# Designing a minibinder for acyl-homoserine-lactone synthase

The target is acyl-homoserine-lactone synthase from Pseudomonas.

Target sequence: MIQDLGRFRDRIFIGRLKWSIGDTQENAGVELDQFDVPNTSYVIARDASGNIVGCTRLLPTVKPFLMGDIFPELCAEGVPRNQHTWEISRGAALNINNGRLAAELFDLSLRFALAQGAINVVAVVTCSLERYFKLRGFDCVRLGTAVNYGRDLLVALSFSTEQFYSSRLRLDNS

Starting binder, the first template: MSDDITIIIFNWLKLPDGFSVTVEFEWNFNRGVVRVRVRRSRDRDGRRSSSSFEFTGRAKSKDELLEYIRDFFDRLN

A model of the two together, with the target as the first chain:
């Protein structure tokens, strides 16, 4: 599982992003970093042939995470590190389902984070991806100004899990 | 969701004394079936052992899936 995920991420991220950072594992054709460790969670989509077609990664902010350890300067009011905040990173999806797969995976990832007790989910994204999420109805705010990293303009976002609070909050949020 | 997309939620836990546990939730949206595979392994003194367990449940929506996952982890405690 994790090696197949690393091969998928290598195709998407190594070939497209110059800011592939951290201590990337030195395995040819496999993209994993120092945050791909035990206690990391993943949401993965496979097609009918069993091929990975999309993924996200979830990290609790009480442990090392991408925004906090690599991009703290994107957070104008300090790195959000607490038991009610999770991070999504390494989100990727092939352009299937009329370009909606990425939004579906992100929605599932926000719901999974809420099930783990998250009130907020944070992510480092390109401004293009920020626009994609806003057009798809995701409620988010910037944690600081966008900063240029080579060809990419990056911004730290916080997404509320409030939109999923329906009957789940009435059952267990005490 | 499109025809035959399968969603997998994968968790990898490293525990004391060389134990590790992986929990994989596989959700088939069209059939409303959740399969859970739990693999437990131990690497101690150069010897490795493993066992696996499989569970099946139902979830007709993203909300039901997440309820199933939360209840599953509660039962493990």
């Amino acid at each position: 599982m994790i090696q197949d995920l690393g091969r998928f991420r290598d195709r998407i991220f190594i070939g497209r992003l110059k800011w592939s950072i951290g201590d990337t594992q030195e395995n040819a054709g496999v993209e994993l970093d120092q945050f791909d460790v035990p206690n990391t969670s993943y949401v993965i989509a496979r097609d009918a042939s069993g091929n990975i077609v999309g993924c996200t990664r979830l990290l609790p902010t009480v442990k090392p995470f991408l925004m906090g350890d690599i991009f703290p300067e994107l957070c104008a009011e300090g790195v959000p590190r607490n038991q009610h905040t999770w991070e999504i990173s390494r989100g990727a999806a092939l352009n299937i389902n009329n370009g909606r797969l990425a939004a579906e995976l992100f929605d599932l990832s926000l719901r999974f984070a809420l099930a783990q007790g998250a009130i907020n989910v944070v992510a480092v994204v390109t401004c293009s991806l920020e626009r994609y999420f806003k057009l798809r109805g995701f409620d988010c705010v910037r944690l600081g100004t966008a900063v240029n990293y080579g060809r990419d303009l990056l911004v730290a976002l916080s997404f509320s899990t409030e939109q999923f609070y329906s009957s789940r909050l009435r059952l267990d949020n005490s | 969701m499109s025809d035959d997309i399968t969603i997998i939620i994968f968790n990898w836990l490293k525990l004391p004394d060389g134990f590790s546990v992986t929990v994989e939730f596989e959700w088939n949206f069209n059939r409303g079936v959740v399969r859970v595979r739990v693999r437990r392994s131990r690497d101690r003194d150069g010897r490795r052992s493993s066992s696996s367990f499989e569970f099946t449940g139902r979830a007709k929506s993203k909300d039901e899936l997440l309820e199933y996952i939360r209840d599953f982890f509660d039962r493990l405690n």

All structures and binding effects described here come from computation rather than measurement.

1. L65V shortens a leucine in the binder's first helix that only grazes target L108. The mutant underperforms badly in silico, and the model cannot place it reliably on the target. So faint a contact does not explain this, but valine suits helices less well than leucine and may unsettle the fold.

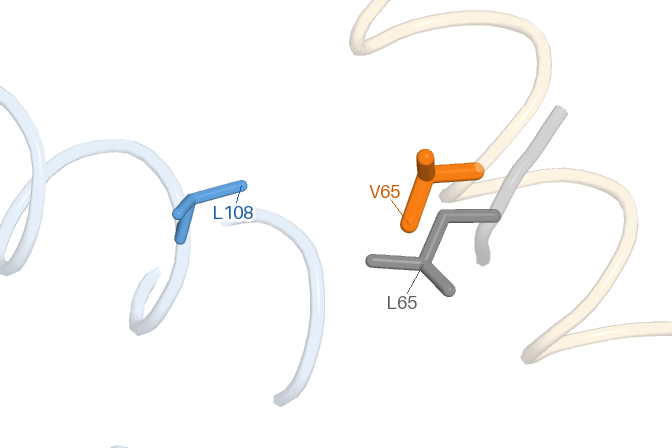
Binder mutation L65V beside target L108, with the old side chain in gray, the new one in orange and target residues in blue. The close-ups each come from a single predicted structure, whose polar contacts are dashed; the text counts only contacts that most of the models share.

2. K62H replaces a lysine in the same helix that forms salt bridges with target E104 and D107 and rests against L108 and R111. The mutant is a poorer predicted binder. Histidine keeps the packing and hydrogen-bonds to D107, but the salt bridges disappear. Shorter and mostly uncharged, it probably complements this acidic patch less well.

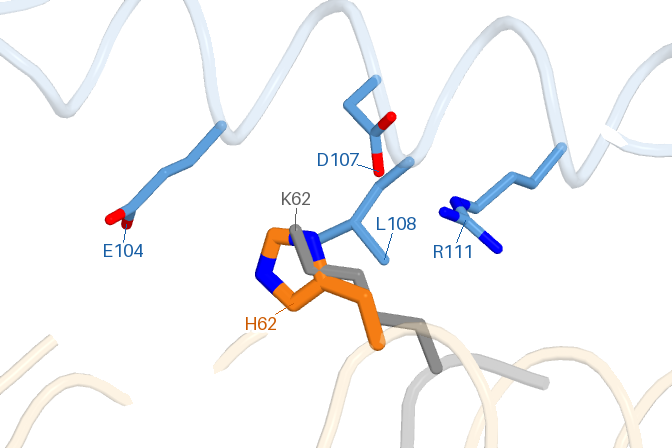
K62H with target E104, D107, L108 and R111.

3. I8E+F10M+N11D alters the binder's first strand. I8 touches target M1 and R46, F10 touches target M1 and Y42, and their backbones pair with I44 and Y42, respectively. Binder N11 hydrogen-bonds to target S41. The modelled interface deteriorates sharply, leaving no dependable binding geometry. Adding charges while removing nonpolar surface may disrupt the strand pairing, though no single mutation can be blamed.

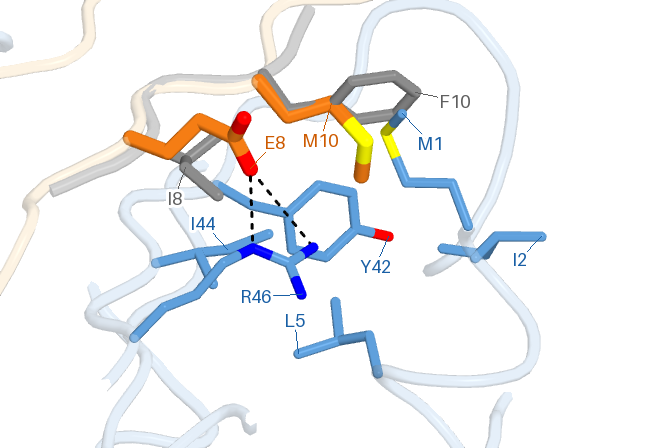
F10M and I8E with target M1, I2, Y42, I44 and R46.

4. I7F enlarges a first-strand residue lying against target A45 and L108. In silico, the mutant performs about as well as the template, which is retained. The ring additionally reaches target L101 and L105, while binder F10 loses touch with target M1. This hydrophobic site seems to accept extra bulk without rewarding it.

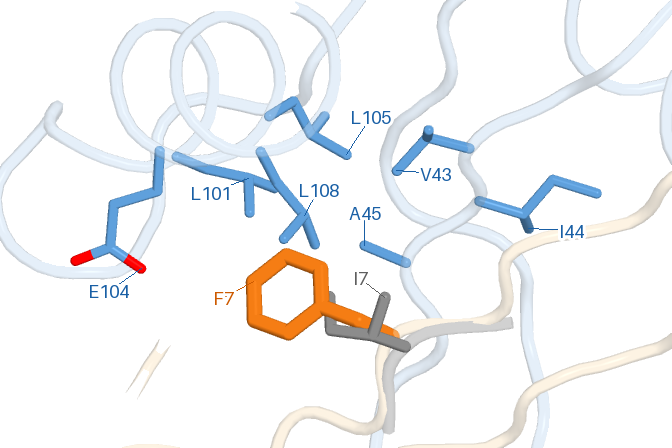
I7F with target A45, L101, L105 and L108.

5. L66W puts tryptophan where the binder's helix meets target R111 and A115. By the model, this mutant is much less likely to bind. The indole contacts target R111, L114 and R168 and hydrogen-bonds to the R111 backbone, but the A115 contact goes, as does binder E67's salt bridge with R168. The large ring may force the helix into a less favorable position.

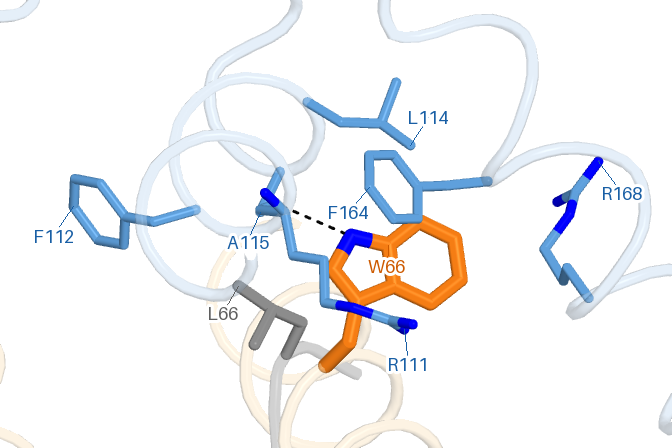
L66W with target R111, L114, A115 and R168.

6. T6K+W12D+D63W changes both strand and helix. Binder T6 pairs with the backbone of target R46, W12 covers target V37 and P38 while pairing with N39, and D63 forms a salt bridge with target R111. The mutant is a far poorer predicted binder, with no trustworthy placement. Losing the aromatic cover or the acidic partner for R111 could each contribute.

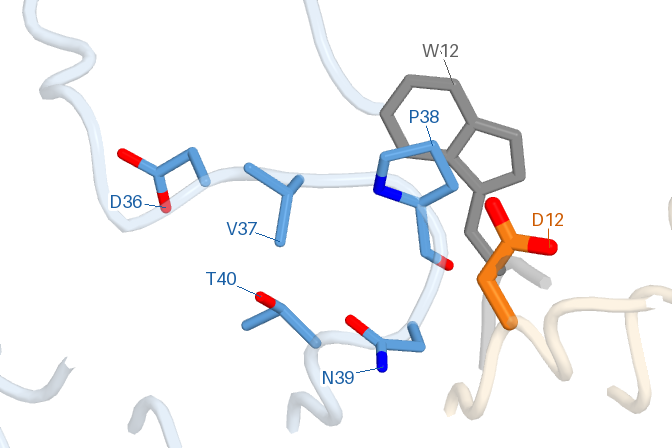
W12D with target D36, V37, P38, N39 and T40.

7. E24M replaces a glutamate on the binder's second strand that just brushes target M1. The modelled interface is essentially unchanged in quality, and the template stays. Methionine makes similarly faint contact, and binder F10 slips off target M1. Position 24 appears too peripheral for this swap to matter.

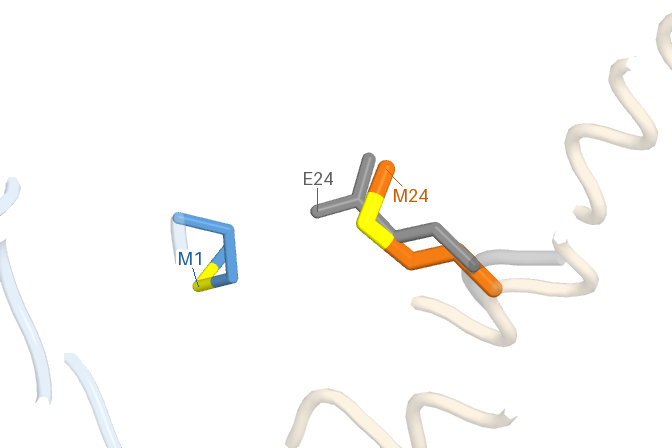
E24M beside target M1.

8. W12M exchanges the ring over target V37 and P38 for a flexible, nonpolar chain. The mutant is about as likely to bind, by the model, and is not kept. Methionine preserves the P38 contact and the backbone bond to N39, although the V37 contact and binder F10's contact with target M1 lapse. A smaller hydrophobic residue apparently suffices.

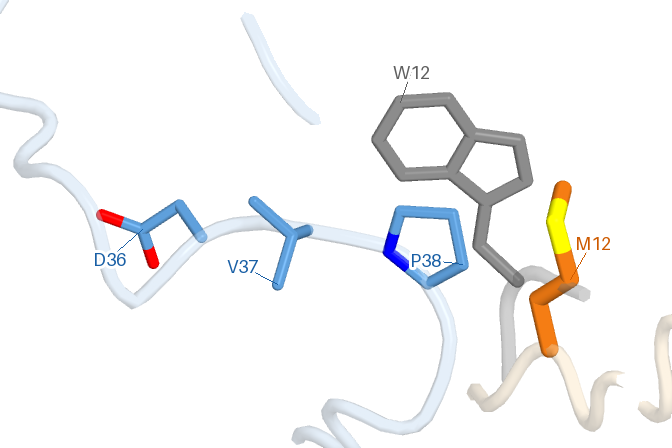
W12M with target D36, V37 and P38.

9. F10Y adds a hydroxyl to the binder ring that lies against target M1 and Y42. The mutant outperforms the template in silico and replaces it. Tyrosine keeps those contacts and the backbone pairing, and also reaches target I2. No new hydrogen bond appears, so the gain probably reflects fuller coverage of the target's N-terminus.

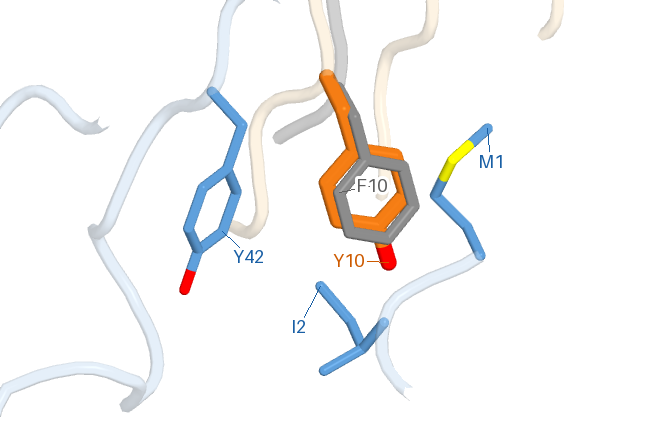
F10Y with target M1, I2 and Y42.

10. F19R changes a second-strand residue that has no lasting contact with the target. This is a better predicted binder and becomes the template, carrying F10Y with it. Arginine also stays clear of the target, while binder W12 gains target D36 and binder I9 loses target V43. The effect is presumably indirect, and these contacts do not clearly explain it.

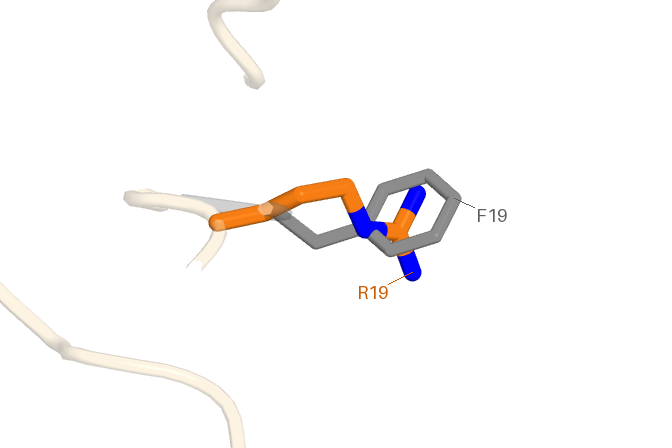
F19R, with no target residue near enough to be drawn.

11. T6R lengthens a first-strand residue whose backbone hydrogen-bonds to target R46. Predicted binding holds steady, so the template keeps threonine. Arginine makes the same bond and adds nothing, as might be expected where the main chain does the work.

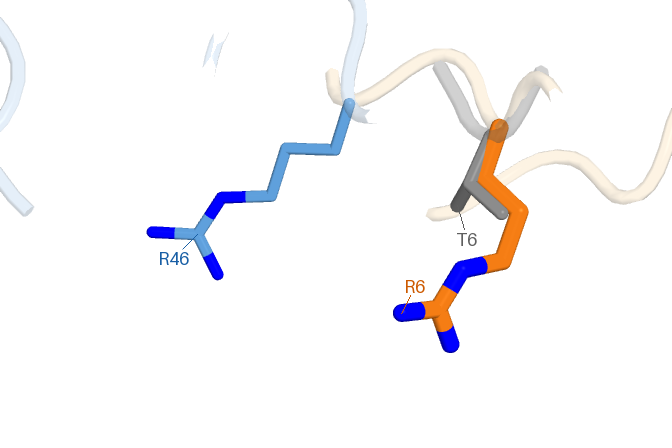
T6R beside target R46.

12. L13E introduces a charge in the first strand, where leucine now only skims target N39. In silico, the mutant underperforms by a wide margin. Glutamate sits more closely against N39 and binder D63 gains a hydrogen bond to target S167, but binder W12 loses its D36 contact and its backbone bond to target T40. Leucine may help hold this end of the strand in place.

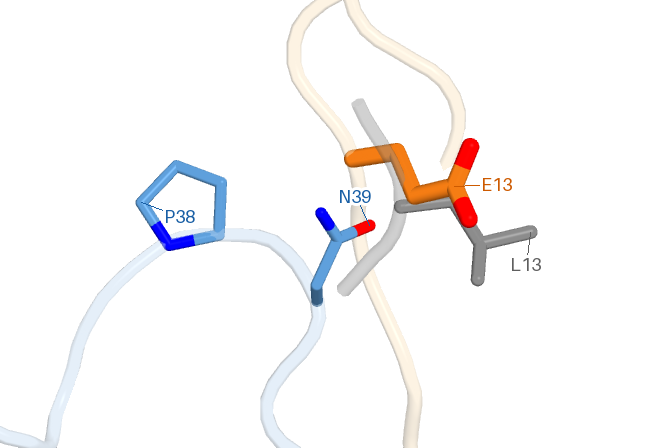
L13E with target P38 and N39.

13. D63E extends a helix aspartate that, in the current template, forms salt bridges with target R111 and R168. The mutant is neither a better nor a poorer predicted binder, and is set aside. Glutamate keeps only the bridge to R111, suggesting that the link to R168 is dispensable.

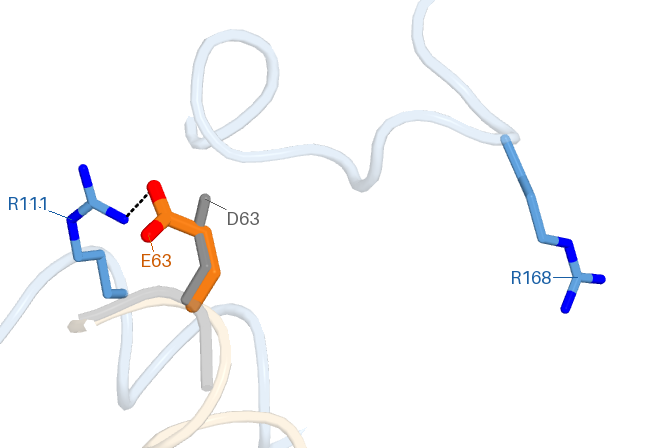
D63E with target R111 and R168.

14. I5L+W12D+I69Q spans loop, strand and helix. Binder I5 lightly contacts the target around A45 to D47, W12 covers target D36 to P38 and pairs with N39 and T40, and I69 rests on target F112. The modelled interface deteriorates greatly. Leucine settles against D47, but aspartate loses the backbone pairing and glutamine hardly reaches F112. Polar residues at these hydrophobic sites are the likely cause, though neither is tested alone.

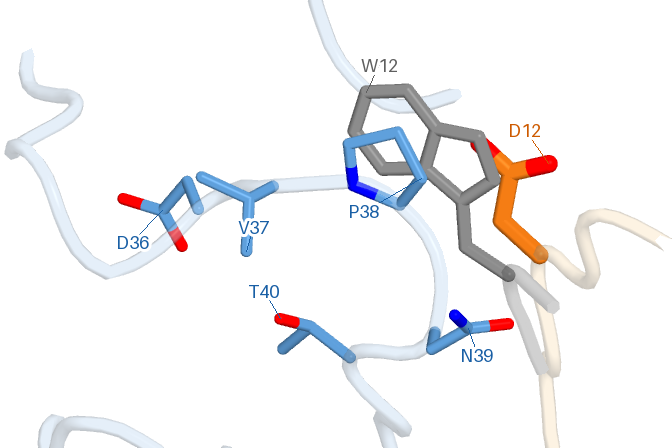
W12D with target D36, V37, P38, N39 and T40.

15. I5V+I8V+Y10N shrinks the loosely contacting binder I5, along with I8, which lies against target R46, and Y10, which covers target M1, I2 and Y42. The model finds this mutant far less likely to bind. V5 meets target A45, and positions 8 and 10 keep their backbone bonds, but side-chain packing with target R46, I2 and Y42 is lost. Binder W12 also unpairs from target T40. Strand pairing probably needs side-chain packing to support it.

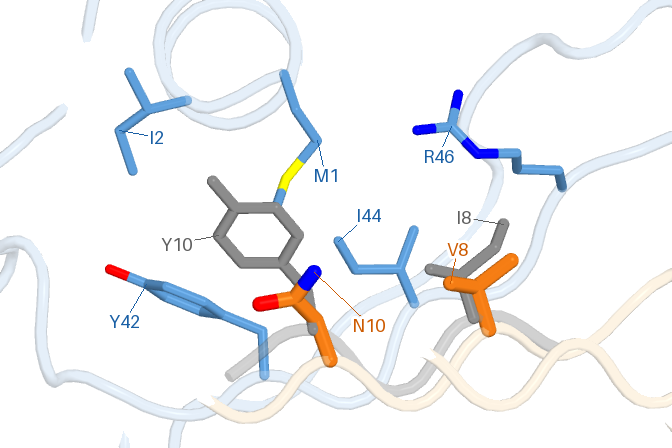
Y10N and I8V with target M1, I2, Y42, I44 and R46.

16. D4G+I5L+L66A changes binder D4, which touches and backbone-bonds to target A48, the loosely contacting I5, and L66, which now meets target R111, F112 and A115. The modelled interface improves, and all three mutations enter the template. G4 keeps the backbone bond, L5 lies against target D47, and A66 touches only R111. Binder S2 and R70 gain contacts with target N97 and A115, respectively. A more flexible loop or a less crowded helix face could be responsible, but the contributions cannot be separated.

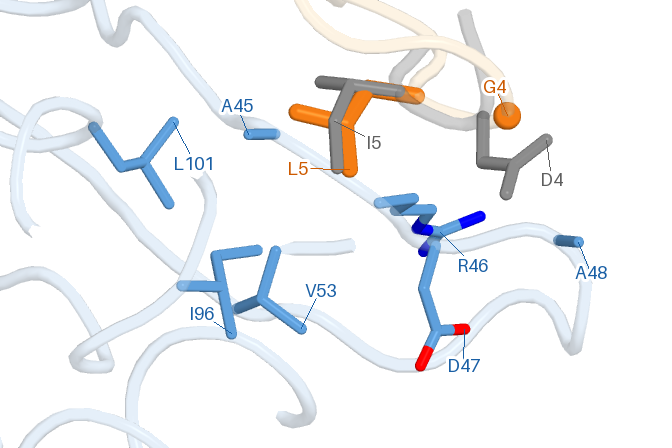
I5L and D4G with target A45, R46, D47, A48 and I96.

Mutant 16 is the best design overall. It carries D4G+I5L+F10Y+F19R+L66A, has a confidently modelled interface, and is a far better predicted binder than the starting design.

Final sequence: MSDGLTIIIYNWLKLPDGRSVTVEFEWNFNRGVVRVRVRRSRDRDGRRSSSSFEFTGRAKSKDELAEYIRDFFDRLN

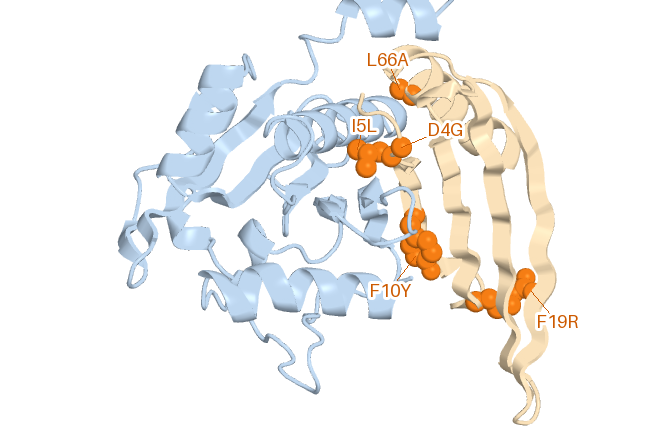
The final complex, with the target in pale blue, the binder in pale orange and side chains that differ from the start as orange spheres.

For this target, the predictions favor a binder strand that pairs with the backbone from N39 to A48 and supports that pairing with large, mostly nonpolar side chains. On the binder, tyrosine is preferred to phenylalanine at 10, over target M1, I2 and Y42. Isoleucine or phenylalanine serves at 7, near target L108, and tryptophan or methionine at 12, over target P38. The best design also keeps I8 against target R46 and L13 at the strand's end.

On the binder's helix, the predictions favor lysine at 62 for target D107 and E104, an acidic residue at 63 for target R111, and leucine at 65. Binder I69 supplies a hydrophobic partner for target F112, and position 66 accommodates leucine or, alongside G4 and L5, alanine. Away from the interface, arginine is favored over phenylalanine at 19.

The model argues against histidine at 62, valine at 65, tryptophan at 66 and glutamate at 13. On the weaker evidence of combined mutations, it also discourages small polar or acidic residues at binder positions 8, 10 and 12, and glutamine at 69.